Interviewer: A glutamate on a strand stands out here: three side chains of the starting binder reach for it. What is this target, and what are we starting from?

The target, a bacterial CTP pyrophosphohydrolase protein: MSDIWYMVNVEAAIYKADKWLIIQRGLNEDHAPGMLSLVGGKVENAGIDQNILEKTLVREVREEVLLEIQNLNYLESKSFKTDDGKLVVDIVLTCEHKSGTATPVSKNEVEAVVWMTADEIIACDQVPGYLKETIKRADKIRLSL
The starting binder, a 63-residue minibinder: MISVERFEAILALFASRRDPETLRSLRDFVTRVIGSNEPGYEPFKGVAATELERLEAEAAAAQ

Structure prediction before any mutation:
């Protein structure tokens, strides 16, 4: 029996006060081009290391939207298969905005950014249903802090 | 590929915001789409140009 391999993707549910950072994905992205999502990226080959989910998110958030984050905590994980057959584990961490102004970096995977409350996200027809569910869970945790 | 209709709806969402951070990213985005030779942007240039005209008209009216 051959081993099953998964690509690991991590996403940051970043809050600032009562709002969550939502981004518009690049129009040329292979997966979900131009759709609304969380900022994130793939865990890539960095050799043997610790805290790779957190380190990946800190790096991706800095590189894609020029933010510093703190208080990273596990929220959820899901698995799925991409349209081209790749197996994915997607892991979402809640993260608090620490500093900086959310700024999409040209030539990257983020076209635009918006800060939205959970209620605004849930009511928005352009937000995918799975993202609405993720934010519902994240916002309950934020409110209990 | 996102549909032009959904792209337009997402631009309208962003344009409805009042915070400078969102409006700046929207202006930069539509300007990039209009000016780019990237093939992935071509279907969206018309909608992007319309949105930029709207943003500029709103800015002029606010002066």
């Amino acid at each position: 029996m051959s081993d099953i391999w998964y690509m690991v993707n991590v996403e940051a549910a970043i809050y600032k006060a009562d709002k969550w950072l939502i981004i518009q994905r690049g129009l040329n992205e292979d997966h979900a081009p131009g759709m609304l999502s969380l900022v994130g990226g793939k865990v890539e080959n960095a050799g043997i290391d610790q805290n790779i989910l957190e380190k990946t998110l800190v790096r991706e958030v800095r590189e894609e939207v020029l933010l510093e984050i703190q208080n990273l905590n596990y929220l959820e994980s899901k698995s799925f298969k991409t349209d081209d057959g790749k197996l994915v584990v997607d892991i979402v961490l809640t993260c608090e905005h620490k500093s900086g102004t959310a700024t999409p970096v040209s030539k990257n995977e983020v076209e635009a950014v918006v800060w939205m409350t959970a209620d605004e996200i849930i009511a928005c027809d352009q937000v995918p249903g799975y993202l609405k569910e993720t934010i519902k869970r994240a916002d309950k945790i934020r409110l209990s802090l | 590929m996102i549909s032009v209709e959904r792209f337009e709806a997402i631009l309208a969402l962003f344009a409805s915001r009042r915070d400078p951070e969102t409006l700046r990213s929207l202006r930069d985005f539509v300007t990039r789409v209009i000016g780019s030779n990237e093939p992935g942007y071509e279907p969206f240039k018309g909608v992007a140009a319309t949105e930029l005209e709207r943003l500029e008209a709103e800015a002029a009216a606010a002066q």

Designer: That glutamate is Glu111 of the target. The binder's Arg32 pairs with its charge, Tyr41 hydrogen-bonds to it, and Phe29 rests against it. Around it lie greasy strand residues, such as Leu36 and Val114, and loops carrying Leu27, Ala102 and Gln126. Everything we discuss, structures and binding alike, is a model's prediction; no assay has measured any of it. Each round edits the template, our best design so far, and an edit is kept only if predicted binding gets stronger.

Interviewer: The first edit is E21D. What is Glu21 doing?

Designer: It sits on the binder's helix 2, touching the target's Thr101 and Ala102 and hydrogen-bonding to Ala102's backbone and to Trp115. With Asp there, predicted binding is weaker, so the template stands. Asp21 keeps only the Thr101 contact. The charge is unchanged, so the likely problem is length: Asp is one carbon shorter.

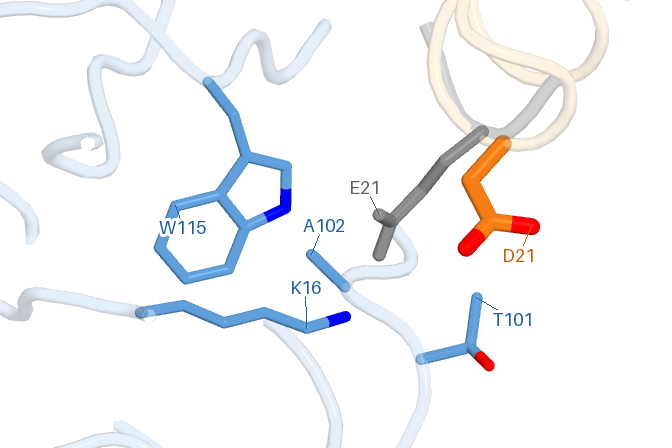
E21D in close-up, old side chain gray, new one orange, and the target's Lys16, Thr101, Ala102 and Trp115 blue. In every panel, a dashed line is a polar contact in that particular model; the description keeps to bonds found in a majority of the models.

Interviewer: Next come two edits together, R24K/R32L, both on helix 2.

Designer: Arg24 has no steady contact with the target. Arg32 forms a salt bridge with the target's Glu111 and a hydrogen bond to its backbone. Predicted binding is weaker for the pair, and neither edit is kept. Lys24 still touches nothing steadily, while Leu32 only grazes Ser106 and Glu111. An uncharged side chain can't pair with Glu111, which probably matters, though the round doesn't separate the two edits.

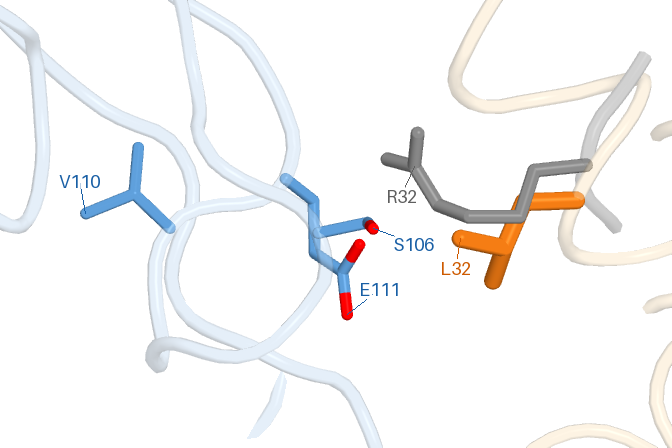
R32L in close-up, with the target's Ser106, Val110 and Glu111.

Interviewer: Now F14G. What does the ring hold on to?

Designer: Phe14, on helix 1, lies against the target's Leu36, Ala112, Val113 and Val114, a greasy stretch of strand. Without its side chain, predicted binding is weaker, and Phe14 stays. Gly14 makes no steady contact. Ile2 picks up Leu27, Glu21 touches Trp115, and Thr22 hydrogen-bonds to Trp115's backbone, but these gains don't make up the difference. Losing a large hydrophobic surface is the likely cause.

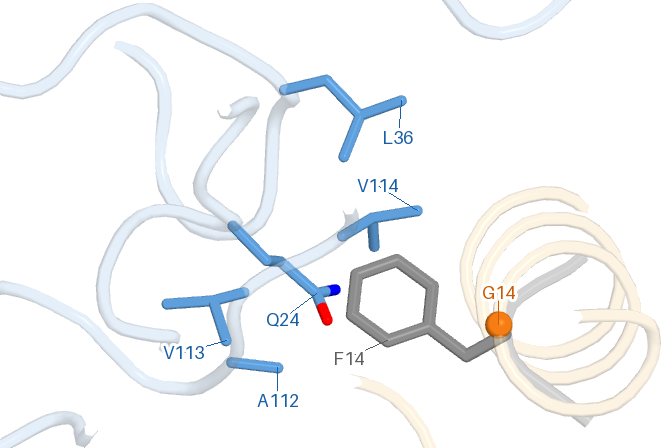
F14G in close-up, with the target's Gln24, Leu36, Ala112, Val113 and Val114.

Interviewer: I2T moves to the loop at the binder's start.

Designer: Ile2 there covers the target's Gly34 and Met35. The swap to Thr leaves predicted binding weaker, so we return to the template. Thr2 has no steady contact, Arg6 loses its hydrogen bond to Gln126, and Ser25 loses Pro104, while Tyr41 gains Asn28. Thr is smaller and more polar than Ile, probably a poorer match for Met35.

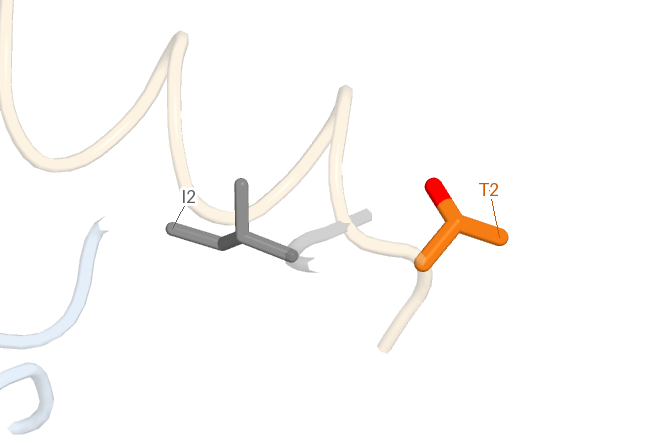
I2T in close-up, with the old binder laid onto the new pose and no target residue near enough to be drawn.

Interviewer: Y41F removes a single hydroxyl. What was it for?

Designer: Tyr41, on helix 3, touches the target's Leu27 and hydrogen-bonds to Glu111. As Phe, predicted binding is weaker, and the edit is dropped. Phe41 keeps Leu27 and adds Asn28, but the bond to Glu111 is gone, as is Arg6's to Gln126. The ring still has its greasy contact, so the missing polar link is the likelier loss.

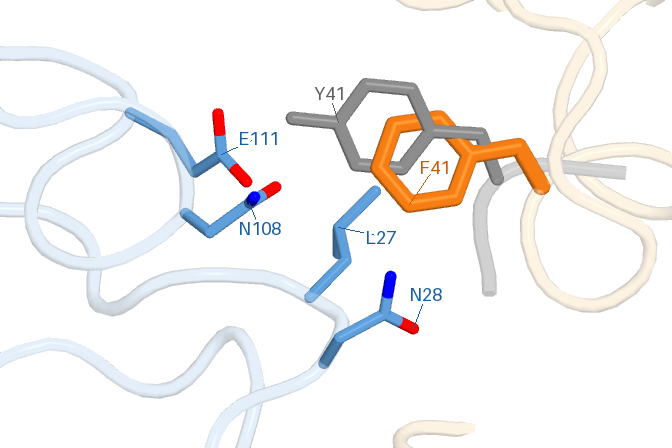
Y41F in close-up, with the target's Leu27, Asn28, Asn108 and Glu111.

Interviewer: The next round pairs I10T/S25Y, on two different helices.

Designer: Ile10, on helix 1, touches the target's Gln24, Leu36 and Gln126. Ser25, on helix 2, touches Pro104 and hydrogen-bonds to Val113's backbone. Together the edits make predicted binding much weaker, and both are discarded. The model doesn't settle on a placement for this binder, so there are no new contacts to read. Tyr is far bulkier than Ser and may not fit, but Thr10 could equally be at fault.

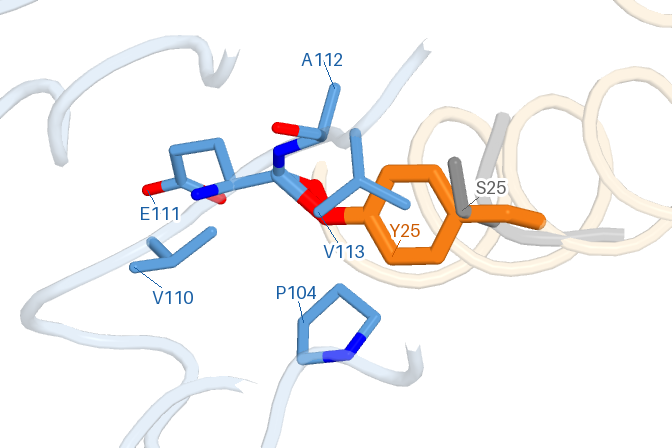
S25Y in close-up, with the target's Pro104, Val110, Glu111, Ala112 and Val113.

Interviewer: F7H trades one ring for another, more polar one.

Designer: Phe7 is on helix 1, against the target's Leu27. Here predicted binding is about the same, which isn't enough to replace the template. His7 keeps Leu27 and adds a hydrogen bond to Gln24; Phe14 gains Gln24 but gives up Val113. Perhaps the new polar contact offsets a less greasy ring.

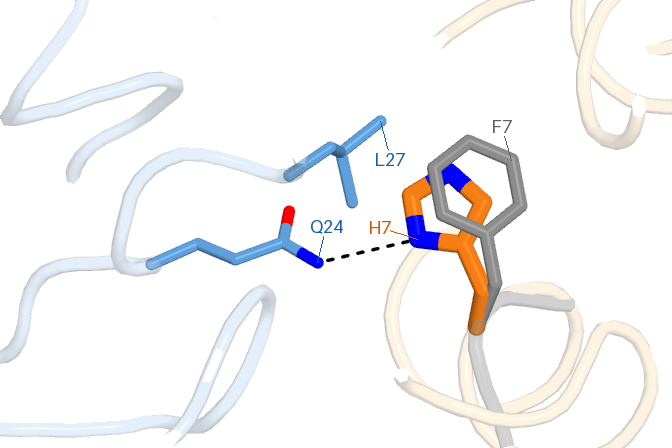
F7H in close-up, with the target's Gln24 and Leu27.

Interviewer: I10V puts a single edit at position 10. It's a small trim.

Designer: Small on paper: Ile10 touches Gln24, Leu36 and Gln126 of the target, and Val is just one carbon shorter. Yet predicted binding is much weaker, and Ile10 remains. Val10 holds only Gln126, and Ile2 loses Met35. Reduced reach is the likely reason, though so large a drop is surprising.

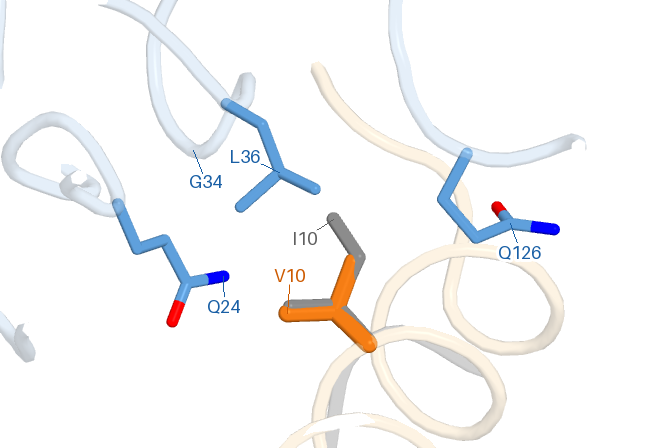
I10V in close-up, with the target's Gln24, Gly34, Leu36 and Gln126.

Interviewer: What about R6H, also on helix 1?

Designer: Arg6 lies over the target's Met35 and hydrogen-bonds to Gln126. With His, there's little to choose between the two in predicted binding, so the template is unchanged. His6 touches Gln126 but not Met35. Elsewhere Met1 reaches Pro33, Glu38 reaches Asn28, and Phe14 swaps Val113 for Gln24. Those small gains may balance the loss.

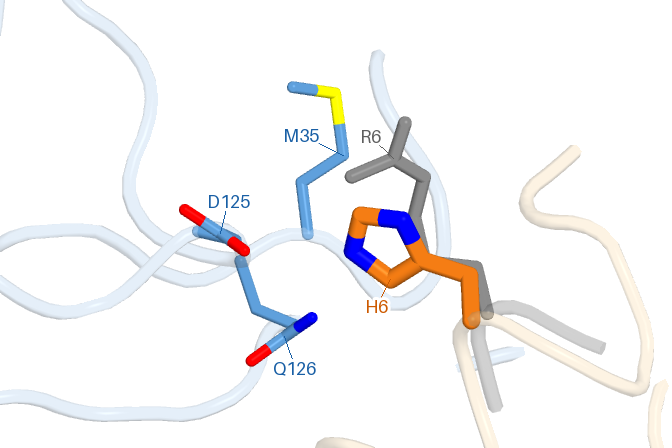
R6H in close-up, with the target's Met35, Asp125 and Gln126.

Interviewer: E21W/S25Y places two large aromatic residues on helix 2.

Designer: Glu21 hydrogen-bonds to the target's Trp115 and Ala102's backbone, and touches Thr101 and Ala102. Ser25 contacts Pro104 and hydrogen-bonds to Val113's backbone. The pair leaves predicted binding much weaker, and neither goes forward. Again the model finds no placement it trusts. Bulk is a plausible culprit, and Trp21 also gives up a negative charge, but the round can't divide the blame.

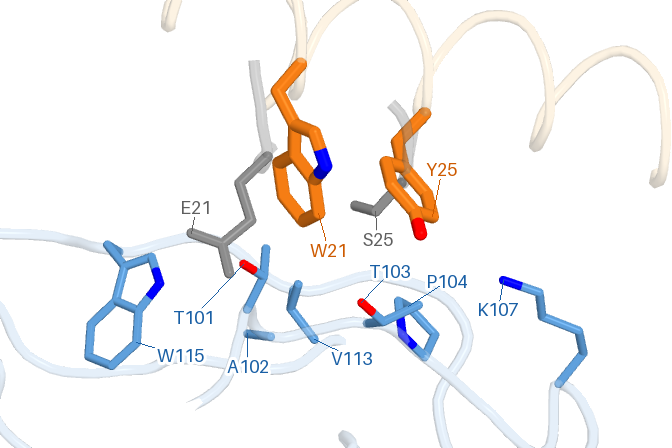
E21W and S25Y in close-up, with the target's Thr101, Ala102, Thr103, Pro104, Lys107, Val113 and Trp115.

Interviewer: Back to position 10, with I10M: longer and still greasy.

Designer: Ile10's contacts are the target's Gln24, Leu36 and Gln126. Predicted binding comes out weaker with Met, and the template holds. Met10 actually keeps all three and adds Gly34, while Arg6 gains a hydrogen bond to Gln126's backbone. Phe14 trades Val113 for Gln24. The contacts don't explain this result.

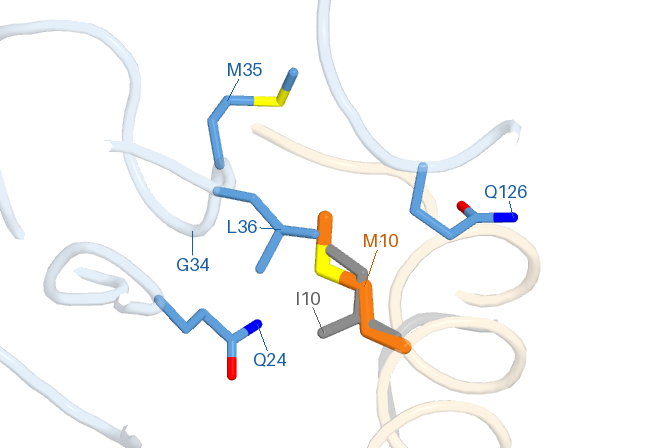
I10M in close-up, with the target's Gln24, Gly34, Met35, Leu36 and Gln126.

Interviewer: F14Y/R17E adds a hydroxyl at one site and reverses a charge at the other.

Designer: Phe14 covers the target's Leu36, Ala112, Val113 and Val114. Arg17, in the loop after helix 1, pairs with Glu120, hydrogen-bonds to Trp115's backbone and touches Val114, although the like-charged Lys19 is close. Predicted binding is much weaker, so both edits are set aside. No confident placement emerges. Glu17 would face Glu120 with the same charge, a likely source of trouble, but F14Y isn't tested separately.

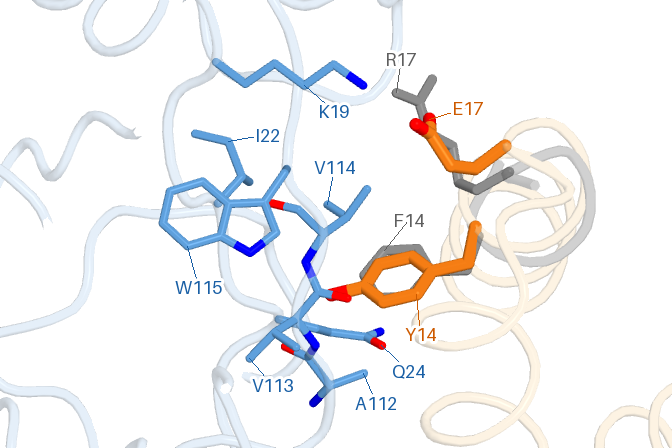
F14Y and R17E in close-up, with the variant laid onto the earlier design's pose and the target's Lys19, Ile22, Gln24, Ala112, Val113, Val114 and Trp115.

Interviewer: Y41H keeps a ring that can still hydrogen-bond. Does that satisfy Glu111?

Designer: Tyr41 touches the target's Leu27 and bonds to Glu111, and His41 does both as well. Even so, predicted binding is weaker, and Tyr41 stays. Glu38 gains Asn28, while Ile10 loses Gln24 and Ser25 loses Pro104. Those losses are elsewhere on the binder, and the contacts at position 41 itself don't account for the result.

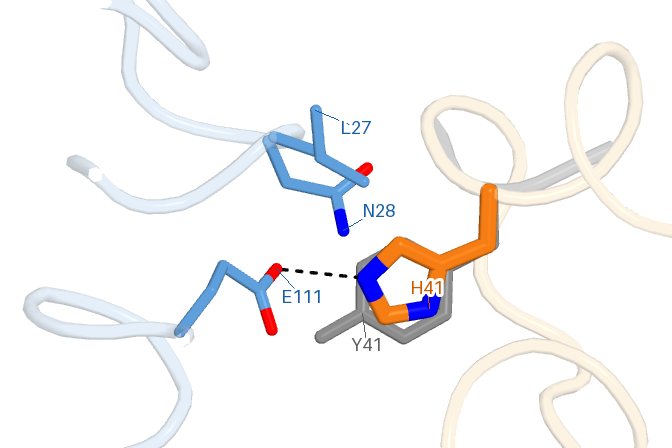
Y41H in close-up, with the target's Leu27, Asn28 and Glu111.

Interviewer: F7N returns to position 7, this time without a ring.

Designer: Phe7's one partner is the target's Leu27. With Asn, predicted binding is much weaker, and the template is kept. Asn7 still touches Leu27, but Ile2 loses Gly34 and Met35, and Arg6 swaps its Gln126 bond for one to Pro33's backbone. Phe14 gains Gln24 and Glu21 gains Trp115. A small polar side chain is probably a poor partner for Leu27.

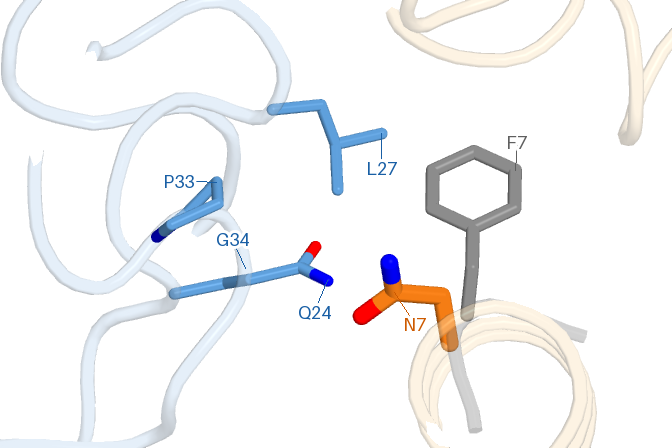
F7N in close-up, with the target's Gln24, Leu27, Pro33 and Gly34.

Interviewer: I10Q/F14Y makes two neighbouring helix 1 positions more polar.

Designer: In the template, Ile10 touches the target's Gln24, Leu36 and Gln126, and Phe14 covers Leu36, Ala112, Val113 and Val114. Predicted binding is stronger, so both edits enter the template. Gln10 hydrogen-bonds to Gln24 and to Gly34's backbone, still touching Gln126. Tyr14 also bonds to Gln24 and keeps most of its greasy contacts. Answering a polar Gln24 with polar groups likely helps, but we can't say which edit matters more.

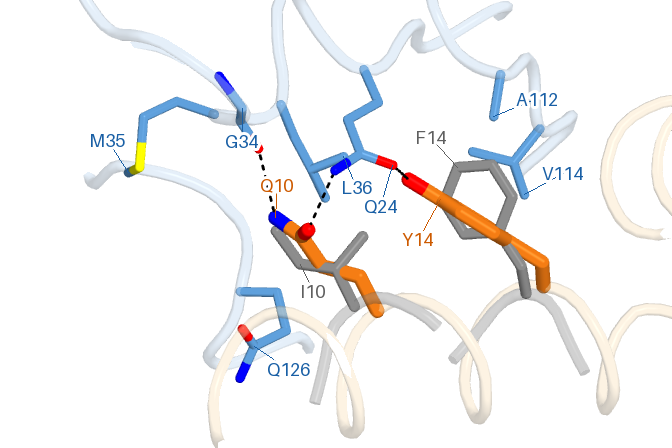
F14Y and I10Q in close-up, with the target's Gln24, Gly34, Met35, Leu36, Ala112, Val114 and Gln126.

Interviewer: On that new template, F29L swaps a ring for a smaller greasy side chain.

Designer: Phe29, on helix 2, touches the target's Gln24, Leu27, Glu111 and Ala112. With Leu, predicted binding is stronger again, and the edit is carried forward. Leu29 touches only Glu111, while Asp19 now meets Trp115. Fewer contacts at the edited site don't explain a gain, so I'd leave the reason open.

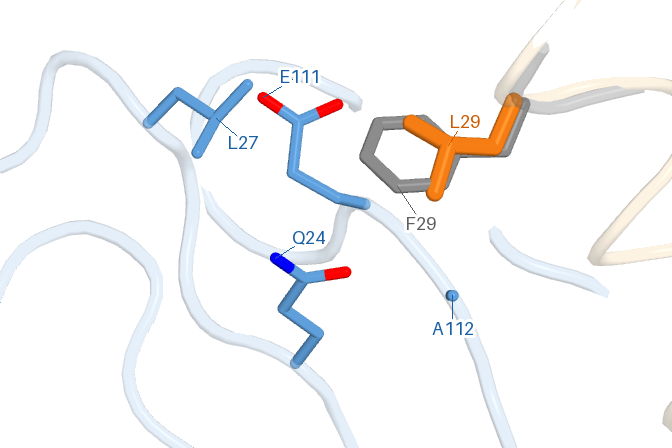
F29L in close-up, with the target's Gln24, Leu27, Glu111 and Ala112.

Interviewer: So where does the design end up?

Designer: That was the last round, and its design is the best overall: the start plus I10Q, F14Y and F29L. Its predicted binding is much stronger than the starting design's, and the model is confident of the interface.

The final binder: MISVERFEAQLALYASRRDPETLRSLRDLVTRVIGSNEPGYEPFKGVAATELERLEAEAAAAQ

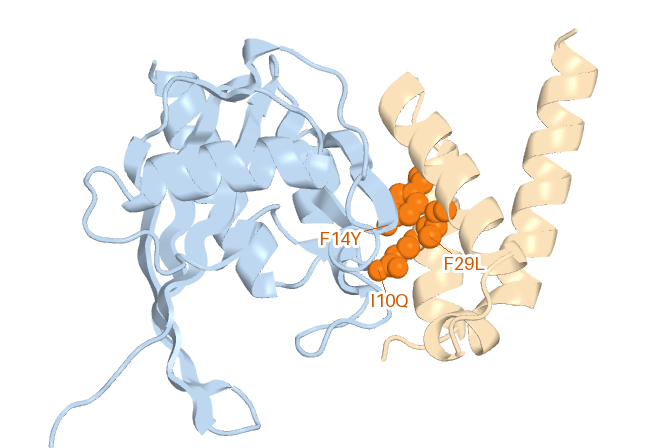
The whole final complex, target pale blue and binder pale orange, with the side chains that differ from the start as orange spheres.

Interviewer: What does this target want from a binder?

Designer: On helix 1, the predictions favor Gln at 10 with Tyr at 14, a pair that meets Gln24 while Tyr14 still covers Ala112 and Val114. Val or Met at 10 does worse, and so does an empty position 14. Position 7 favors a ring over Leu27: Phe or His, not Asn. Position 2 wants a greasy side chain by Met35, while position 6 accepts Arg or His.

On helix 2, Glu21 looks better than the shorter Asp. Leu29 is favored over Phe, for reasons unclear. Keeping Arg32 opposite Glu111 and Arg17 opposite Glu120 makes sense by charge, though each was changed only alongside another edit. The same doubt covers Ser25: Tyr there fails in both pairings, so bulk is best avoided. On helix 3, Tyr41 outdoes both Phe and His, joining a ring on Leu27 to a hydrogen bond with Glu111.